An isoleucine in a loop of the target, a bacterial histidine triad nucleotide-binding protein, sits where the CDR2 and CDR3 loops of the starting nanobody meet. Around it lie a hydrophobic patch, acidic side chains and a polar corner lined with histidines.

Target sequence: MNDSLFTKIRKGEIPGNIVYQDELCFAIEDIAPQAPIHILIIPIKEIEKVSDTSEEDINLLGHLLHVSKKIAQDHNLDNSYRLIINNGAKAGQTVFHIHVHLLGGKSLEWHPA

Starting nanobody: QVQLVESGGGSVQAGGSLRLSCAASGSILSSYIMAWFRQAPGKGREGVAVIGGRSLYFDAVKGRFTISQDNAKNTLYLQMNSLKPEDTAMYYCAALRPGEPGFPALVEEGLDYWGQGTQVTVSS

Folding the sequences together gives this model.
Amino acid sequence: MNDSLFTKIRKGEIPGNIVYQDELCFAIEDIAPQAPIHILIIPIKEIEKVSDTSEEDINLLGHLLHVSKKIAQDHNLDNSYRLIINNGAKAGQTVFHIHVHLLGGKSLEWHPA
Amino acid sequence: QVQLVESGGGSVQAGGSLRLSCAASGSILSSYIMAWFRQAPGKGREGVAVIGGRSLYFDAVKGRFTISQDNAKNTLYLQMNSLKPEDTAMYYCAALRPGEPGFPALVEEGLDYWGQGTQVTVSS
């Protein structure tokens, strides 16, 4: 199987600014940030979509949210930030490896769709 | 209908400099992720640099090349300094429509639009 884009970044095969790494996940800065802080939190396990997870992945998914909180705290965003997970192409997902968008550092308007 | 036209290629001795330009149709540079790729003889197309709100450089050119854009002129640039014979390649301008995330711009298969290329030849 071919590695995902995010796995290639983690391995250093293509460039990316890694800002966090542990045994379950890593985080990188977006190339085209949509807010002053725009970070992607990505599991090392390659699962294409949240809808493809099973009960064995519950702790992994919880860990992604926990790390998102930790990164937000490190960037002084603990009062206000947004987490977005796009599931499927019609929901805007373009890289089929689960990733959580962490957005903050400015006021975020309510635009659910 | 996005059209990308590269220019500024040529022959230069090792250690020299060149500046490549890519003229884009429409006012796309303010929202699209723009990239330079290159293809050396007998090799696949490889990334050089990508720019969105941030710039990323592939290891082979880091510290020597600078990607930039002028939104008013709708033009993407690649300043190439300290050129080496291994930089000899056809250089391509490429673009990715806005999306989340922008990382598909780092691989050939992720780009939506391509220019025709401009040749850079670096002699030893």
């Amino acid at each position: 199987m071919n590695d995902s884009l995010f796995t290639k970044i983690r391995k250093g095969e293509i460039p990316g600014n890694i800002v966090y790494q542990d045994e379950l996940c890593f985080a990188i800065e977006d190339i085209a940030p949509q807010a002053p802080i725009h970070i992607l939190i990505i599991p090392i396990k390659e699962i294409e979509k949240v809808s493809d997870t099973s009960e064995e992945d519950i702790n992994l998914l919880g860990h992604l949210l926990h790390v998102s909180k930790k990164i937000a705290q490190d960037h002084n965003l603990d009062n206000s930030y947004r987490l977005i997970i796009n599931n499927g192409a019609k929901a805007g997902q373009t890289v089929f490896h689960i990733h959580v968008h962490l957005l903050g550092g400015k006021s975020l308007e309510w635009h659910p769709a | 209908q996005v059209q990308l036209v590269e220019s500024g290629g040529g022959s230069v001795q090792a250690g020299g400099s060149l500046r490549l330009s890519c003229a884009a149709s429409g006012s796309i540079l303010s929202s699209y992720i723009m990239a330079w790729f290159r293809q050396a003889p007998g090799k696949g197309r490889e990334g050089v640099a990508v720019i969105g709100g941030r710039s990323l450089y592939f290891d082979a050119v880091k510290g020597r090349f600078t990607i930039s854009q002028d939104n008013a002129k709708n033009t993407l640039y690649l300043q190439m300094n300290s050129l080496k014979p291994e930089d000899t390649a056809m250089y391509y301008c490429a673009a990715l429509r806005p999306g989340e995330p922008g990382f598909p711009a780092l691989v050939e298969e992720g780009l939506d639009y391509w220019g025709q290329g401009t040749q850079v030849t670096v002699s030893s």

All structures and outcomes here are computed predictions, and none has been tested experimentally. Residues are numbered sequentially along each chain, not by an antibody scheme. Each design mutates the current lead, which at first is the starting nanobody.

## Design 1: L56M and F58W

In the binder's CDR2, L56 rests against target P15 and I31, and F58 against target I14 and P15. The model says L56M with F58W greatly weakens the interface. M56 adds target G16, but W58 loses I14, and binder L106 leaves target P15 and I31. The longer side chains may disturb this shared surface, though neither can be blamed alone.

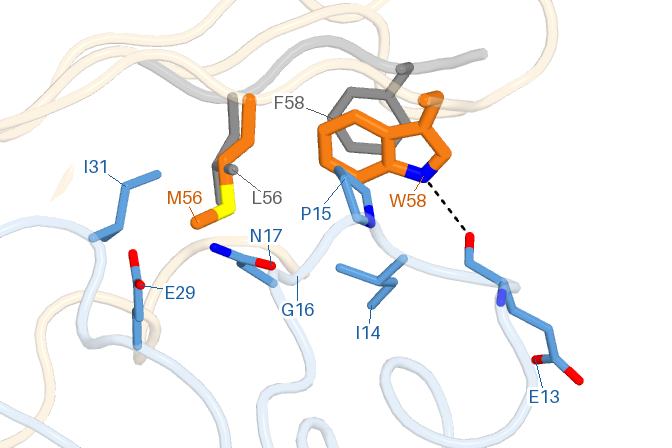
L56M and F58W near target I14, P15, G16 and I31, with old side chains gray, new ones orange and target residues blue. In every panel, a dashed line is a polar contact in that particular model; the text counts only contacts that most of the models share.

## Design 2: G52E

G52 in CDR2 only grazes target I31 and A32. Versus the current lead, the G52E variant is predicted to be a much weaker binder. The model cannot place it reliably, so there are no contacts to interpret. One guess is that a side chain, especially a charged one, fits poorly so near these nonpolar residues.

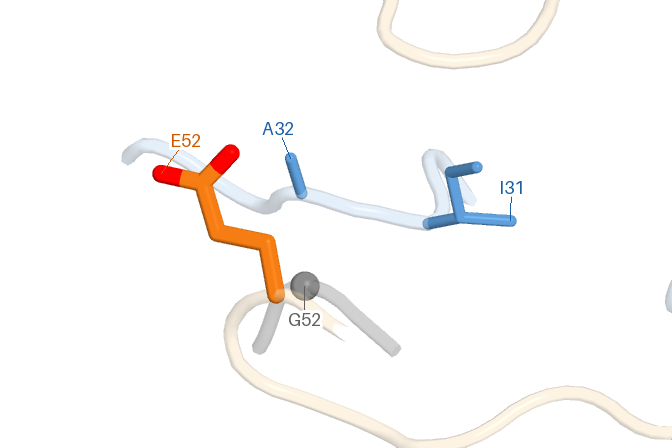
G52E beside target I31 and A32.

## Design 3: F58L

The ring of binder F58 covers target I14 and P15. With F58L, predicted binding weakens sharply, and no dependable binding geometry emerges. Aromatic rings stack well against proline, and leucine may offer too little flat surface to take over.

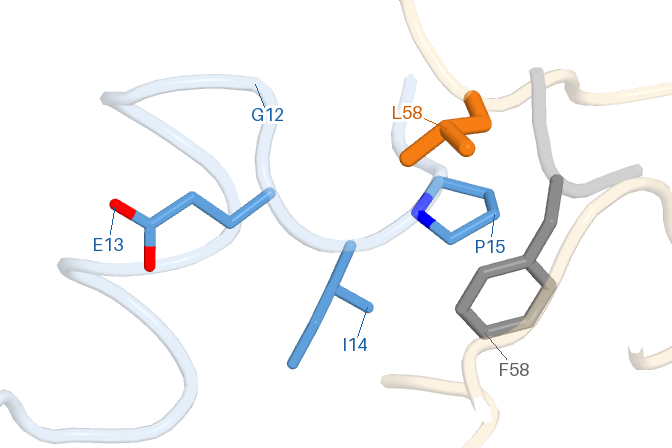
F58L near target E13, I14 and P15.

## Design 4: V50L and R54W

Binder V50 touches target I31. R54 in CDR2 forms a salt bridge with target E29, hydrogen bonds to the backbone at D30 and I31, and contacts P33. The model says V50L with R54W makes the interface much weaker.

W54 lies along the same stretch without those polar bonds, and L50 hardly reaches I31. Binder F103 and P104 also lose hydrophobic contacts. Unreplaced hydrogen bonds may contribute, but the two mutations are not separated.

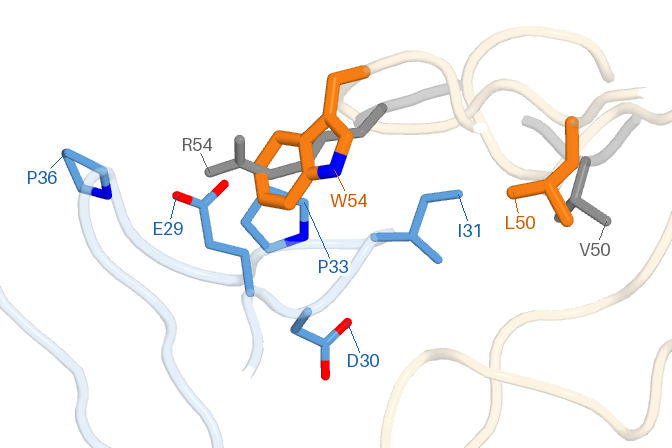
V50L and R54W near target E29, D30, I31 and P33.

## Design 5: E100D and P101Y

In CDR3, E100 lies against target H101 and bonds through its backbone to target T94. Binder P101 nestles among target F6, L40, V95 and H99. Against the current lead, the E100D and P101Y variant is expected to be the weaker binder.

D100 hydrogen bonds to target N86, H99, H101 and the T94 backbone, while Y101 loses V95 and H99. The bulky tyrosine may cost more than the new bonds return.

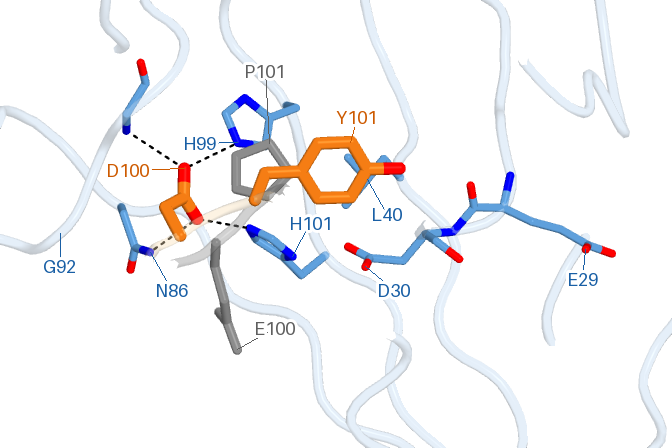
E100D and P101Y near target L40, N86, T94, H99 and H101.

## Design 6: G53L and F103L

G53 in CDR2 makes a backbone hydrogen bond with target I31. F103 in CDR3 sits among target F6, I9, I28, D30, I31 and L40. With G53L and F103L, binding is predicted to weaken.

L53 keeps the bond and reaches target P33, but L103 gives up D30 and L40, and binder R54 loses its bond to the D30 backbone. A less filled hydrophobic patch or a shifted CDR2 could be responsible.

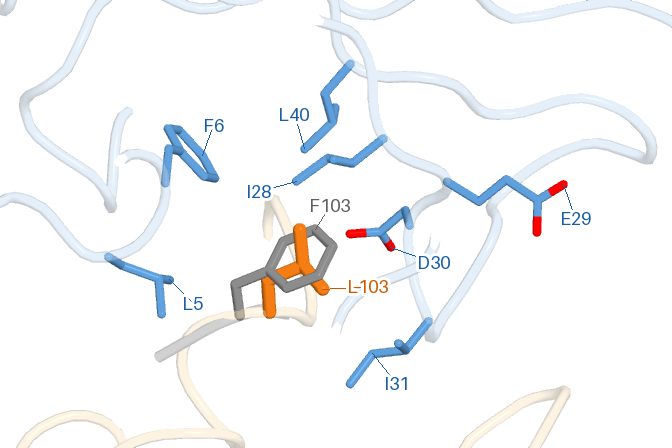
F103L among target F6, I28, D30, I31 and L40.

## Design 7: P104E

P104 in CDR3 leans on target L5 and V95. The model says P104E strengthens the interface, and this design becomes the current lead.

E104 keeps both contacts and adds a hydrogen bond to target T94. Glutamate probably suits this border between nonpolar and polar surface because its carbon stem can cover one while its carboxylate bonds to the other.

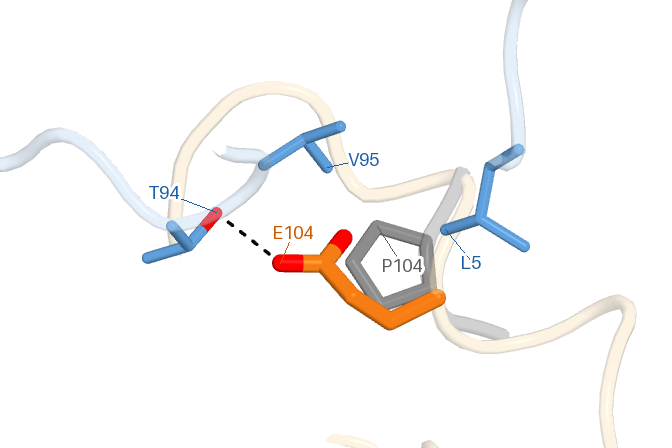
P104E beside target L5, T94 and V95.

## Design 8: G102S and F103L

G102 in CDR3 just brushes target I31, and F103 fills the hydrophobic patch around target F6, I28 and L40. Compared with the current lead, the G102S and F103L variant is predicted to bind less well.

S102 gains nothing. L103 picks up target L5 but drops D30 and L40, and binder E104 loses L5. The smaller side chain may fit this loop less snugly, or the loop may need glycine's flexibility.

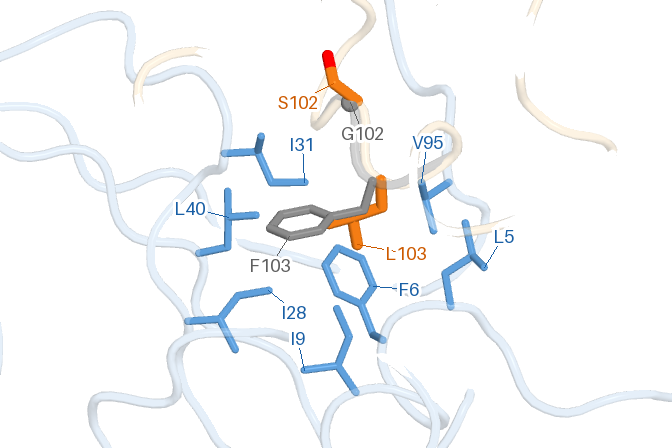
G102S and F103L near target L5, F6, I28, I31 and L40.

## Design 9: F103W

Binder F103 spans the patch from target F6 and I9 to I31 and L40. With F103W, modelled binding weakens greatly.

W103 keeps all those contacts and adds target G16, while binder L56 loses G16 and E104 loses target L5. These small changes do not explain so large a drop, though the indole may be too big for the space.

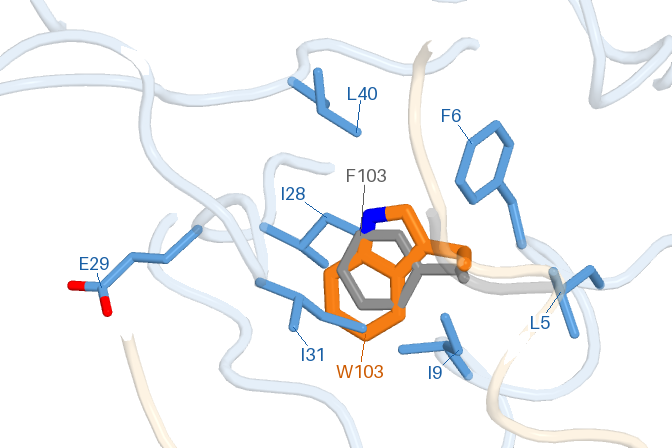
F103W among target F6, I9, I28, I31 and L40.

## Design 10: G53S and P101S

Binder G53 bonds to the backbone of target I31, and P101 contacts target F6, L40 and V95. The model says G53S with P101S leaves the interface about as strong as before, and the current lead stays.

S53 keeps the bond and meets target P33. S101 makes only faint contact, but binder E100 now lies against target N86, G92 and Q93, perhaps making up for the missing proline.

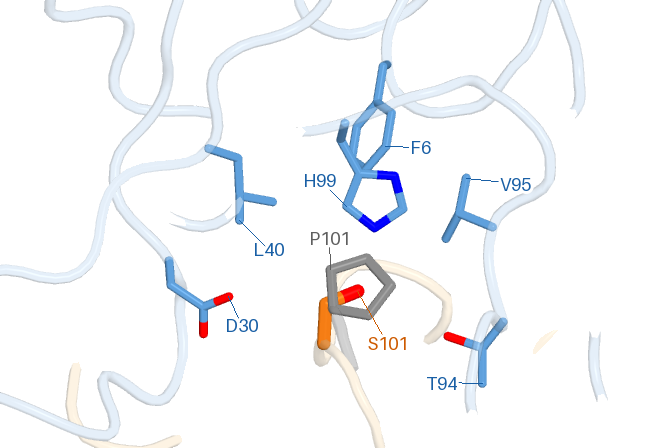
P101S near target F6, D30, T94 and V95.

## Design 11: P101W

Binder P101 tucks against target F6, L40 and V95. Versus the current lead, the P101W variant is predicted to be the weaker binder.

Despite its size, W101 only skims target D30 and L40, although binder E100 forms new bonds to target T94. Together with the tyrosine in design 5, this suggests that a large ring cannot settle where proline does.

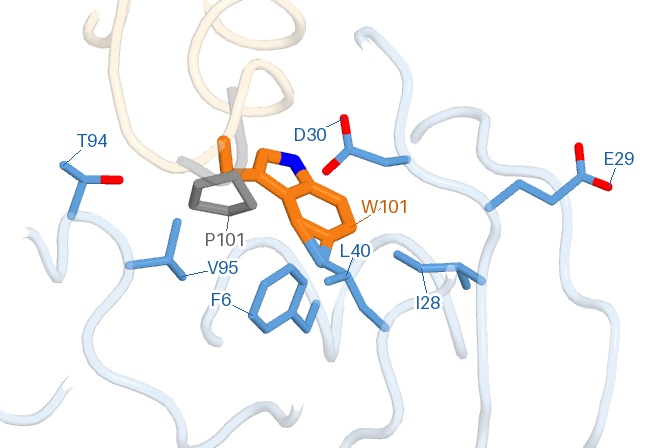
P101W near target F6, D30, L40 and V95.

## Design 12: R54Y and P101S

Binder R54 holds the salt bridge to target E29 and bonds to the backbone at D30 and I31, while P101 touches target F6, L40 and V95. With R54Y and P101S, predicted binding improves, making this the current lead.

Y54 lies across target N17, E29, D30 and I31 and hydrogen bonds to the E29 backbone. S101 again makes little contact. Tyrosine's broad ring and hydroxyl may outweigh the lost salt bridge, but neither mutation is tested alone.

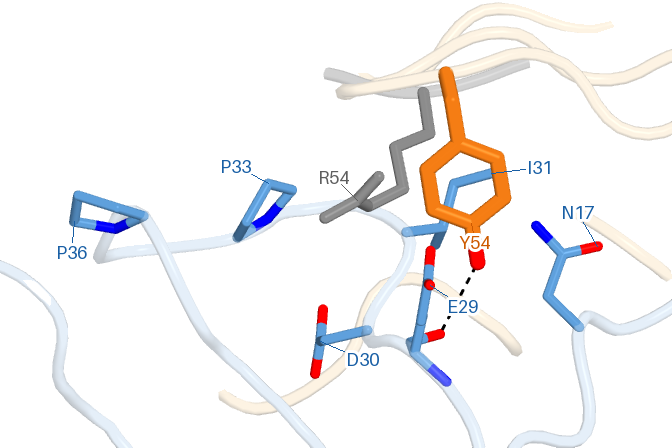
R54Y beside target N17, E29, D30 and I31.

## Design 13: F58W and F103L

Binder F58 covers target I14 and P15, and F103 reaches target F6, I9, I28, D30, I31 and L40. The model says F58W with F103L strengthens the interface, and the pair is carried forward.

W58 keeps I14 and P15, while L103 retains only I28, D30 and I31. Binder S101 now hydrogen bonds to target D30, and E100 to target T94 and the V95 backbone. The smaller leucine may let a CDR3 without its prolines at 101 and 104 settle into these bonds. Both mutations appear in earlier designs predicted to be weaker, so their value seems to depend on the residues around them.

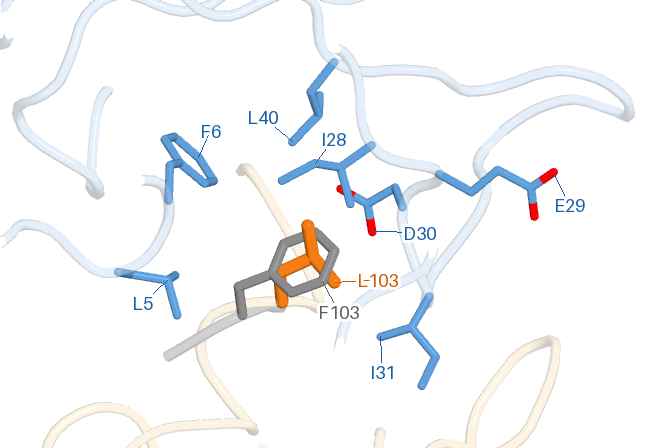
F103L among target F6, I28, D30, I31 and L40.

## Design 14: L103N and L106Y

In CDR3, L103 contacts target I28, D30 and I31, and L106 contacts target L5, I9 and P15. Next to the current lead, the L103N and L106Y variant is computed to be a far weaker binder.

N103 makes only glancing contacts, Y106 trades P15 for I14 and I31, and binder E100 loses its bond to the target V95 backbone. A polar amide in a hydrophobic patch is a plausible cause, though the tyrosine may contribute.

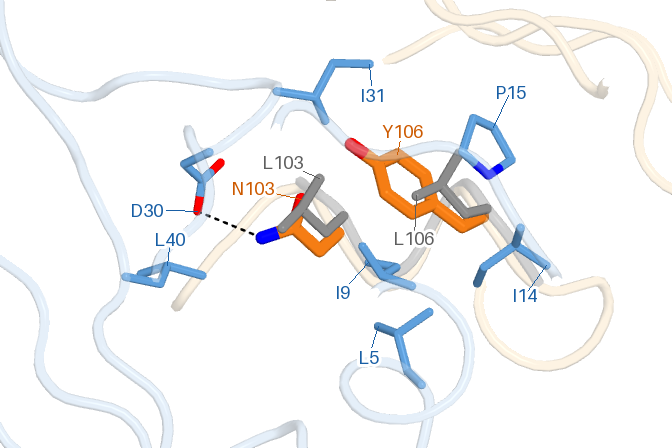
L103N and L106Y near target L5, I9, I14, D30 and I31.

## Design 15: G102V and E104H

The backbone of binder G102 hydrogen bonds to target D30, while E104 bonds to target T94 and touches V95. With G102V and E104H, binding is expected to weaken markedly.

V102 meets target I31 and A32, and H104 bonds to the T94 backbone. The bonds from binder positions 101 and 102 to D30 disappear, as does the one from E100 to V95. Branched valine may distort the turn, but its effect cannot be separated from the histidine's.

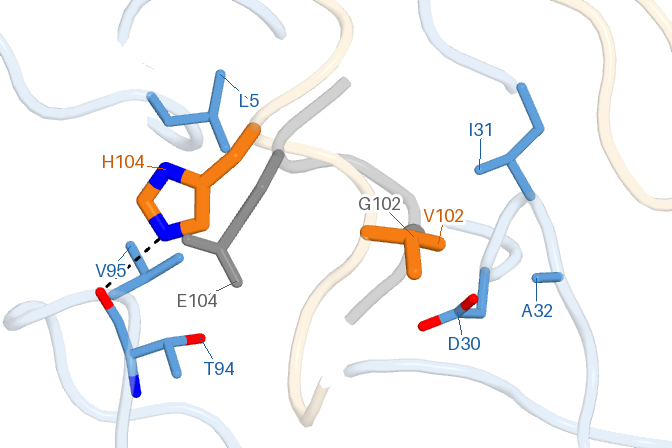
G102V and E104H near target D30, I31, A32, T94 and V95.

## Design 16: G52L

Binder G52 lies close to target I31 with little contact. The model says G52L weakens the interface.

L52 reaches target A32, yet over in CDR3, E100 loses its bond to the target V95 backbone. Since glutamate also fares poorly here, added bulk may nudge the whole nanobody out of position.

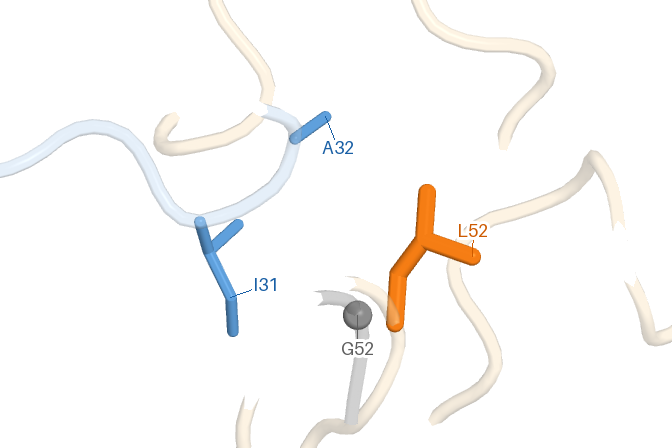
G52L beside target I31 and A32.

## Design 17: L106F

Binder L106 sits against target L5, I9 and P15. Versus the current lead, the L106F variant is predicted to bind more weakly.

F106 keeps P15 and gains I31 but leaves the helix residues L5 and I9. Binder V50 loses target I31, and E100 again loses its V95 bond. As may be true of tyrosine, the ring seems to move toward I31 and unsettle neighboring contacts.

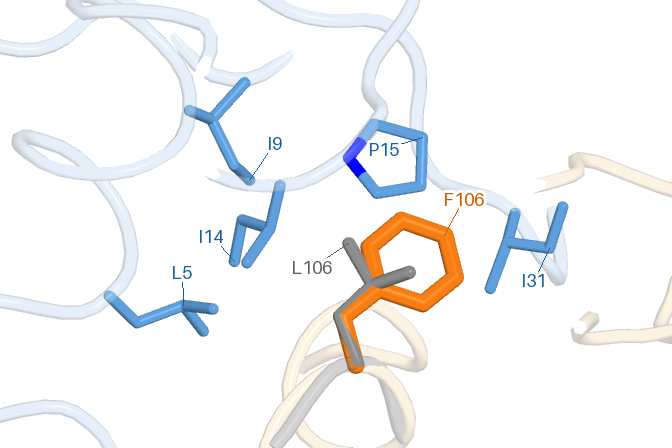
L106F near target L5, I9, P15 and I31.

## What the predictions favor

The best overall is design 13, which carries R54Y, F58W, P101S, F103L and P104E. Its modelled interface is confident, and it is predicted to bind far better than the starting nanobody.

Final nanobody: QVQLVESGGGSVQAGGSLRLSCAASGSILSSYIMAWFRQAPGKGREGVAVIGGYSLYWDAVKGRFTISQDNAKNTLYLQMNSLKPEDTAMYYCAALRPGESGLEALVEEGLDYWGQGTQVTVSS

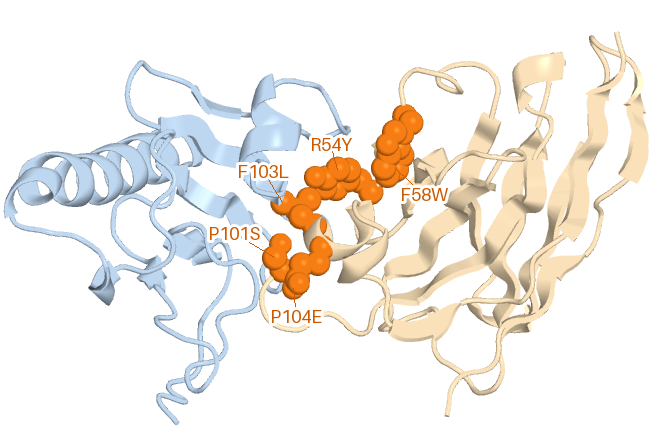
The final complex, with the target pale blue, the binder pale orange and side chains that differ from the start as orange spheres.

The predictions favor a binder that surrounds target I31 with nonpolar side chains, here I33, V50, L56 and L103, and bonds to its backbone from position 53. CDR2 does best with tyrosine at 54 along target E29 and D30, an aromatic ring at 58 over target I14 and P15, and glycine at 52.

In CDR3, they favor hydrogen bonding: E100 to target N86, T94, V95, H99 and H101, a small serine at 101 and the G102 backbone to target D30, and E104 to target T94. Position 103 suits a medium-sized hydrophobic residue, with leucine appearing in the best design alongside W58 and S101. Position 106 prefers leucine against target L5, I9 and P15.

The predictions argue against bulky side chains at 52, leucine at 58, large rings at 101 and 106, and tryptophan at 103. Replacing G102 or putting asparagine at 103 also looks unfavorable, though those mutations are only tested in pairs.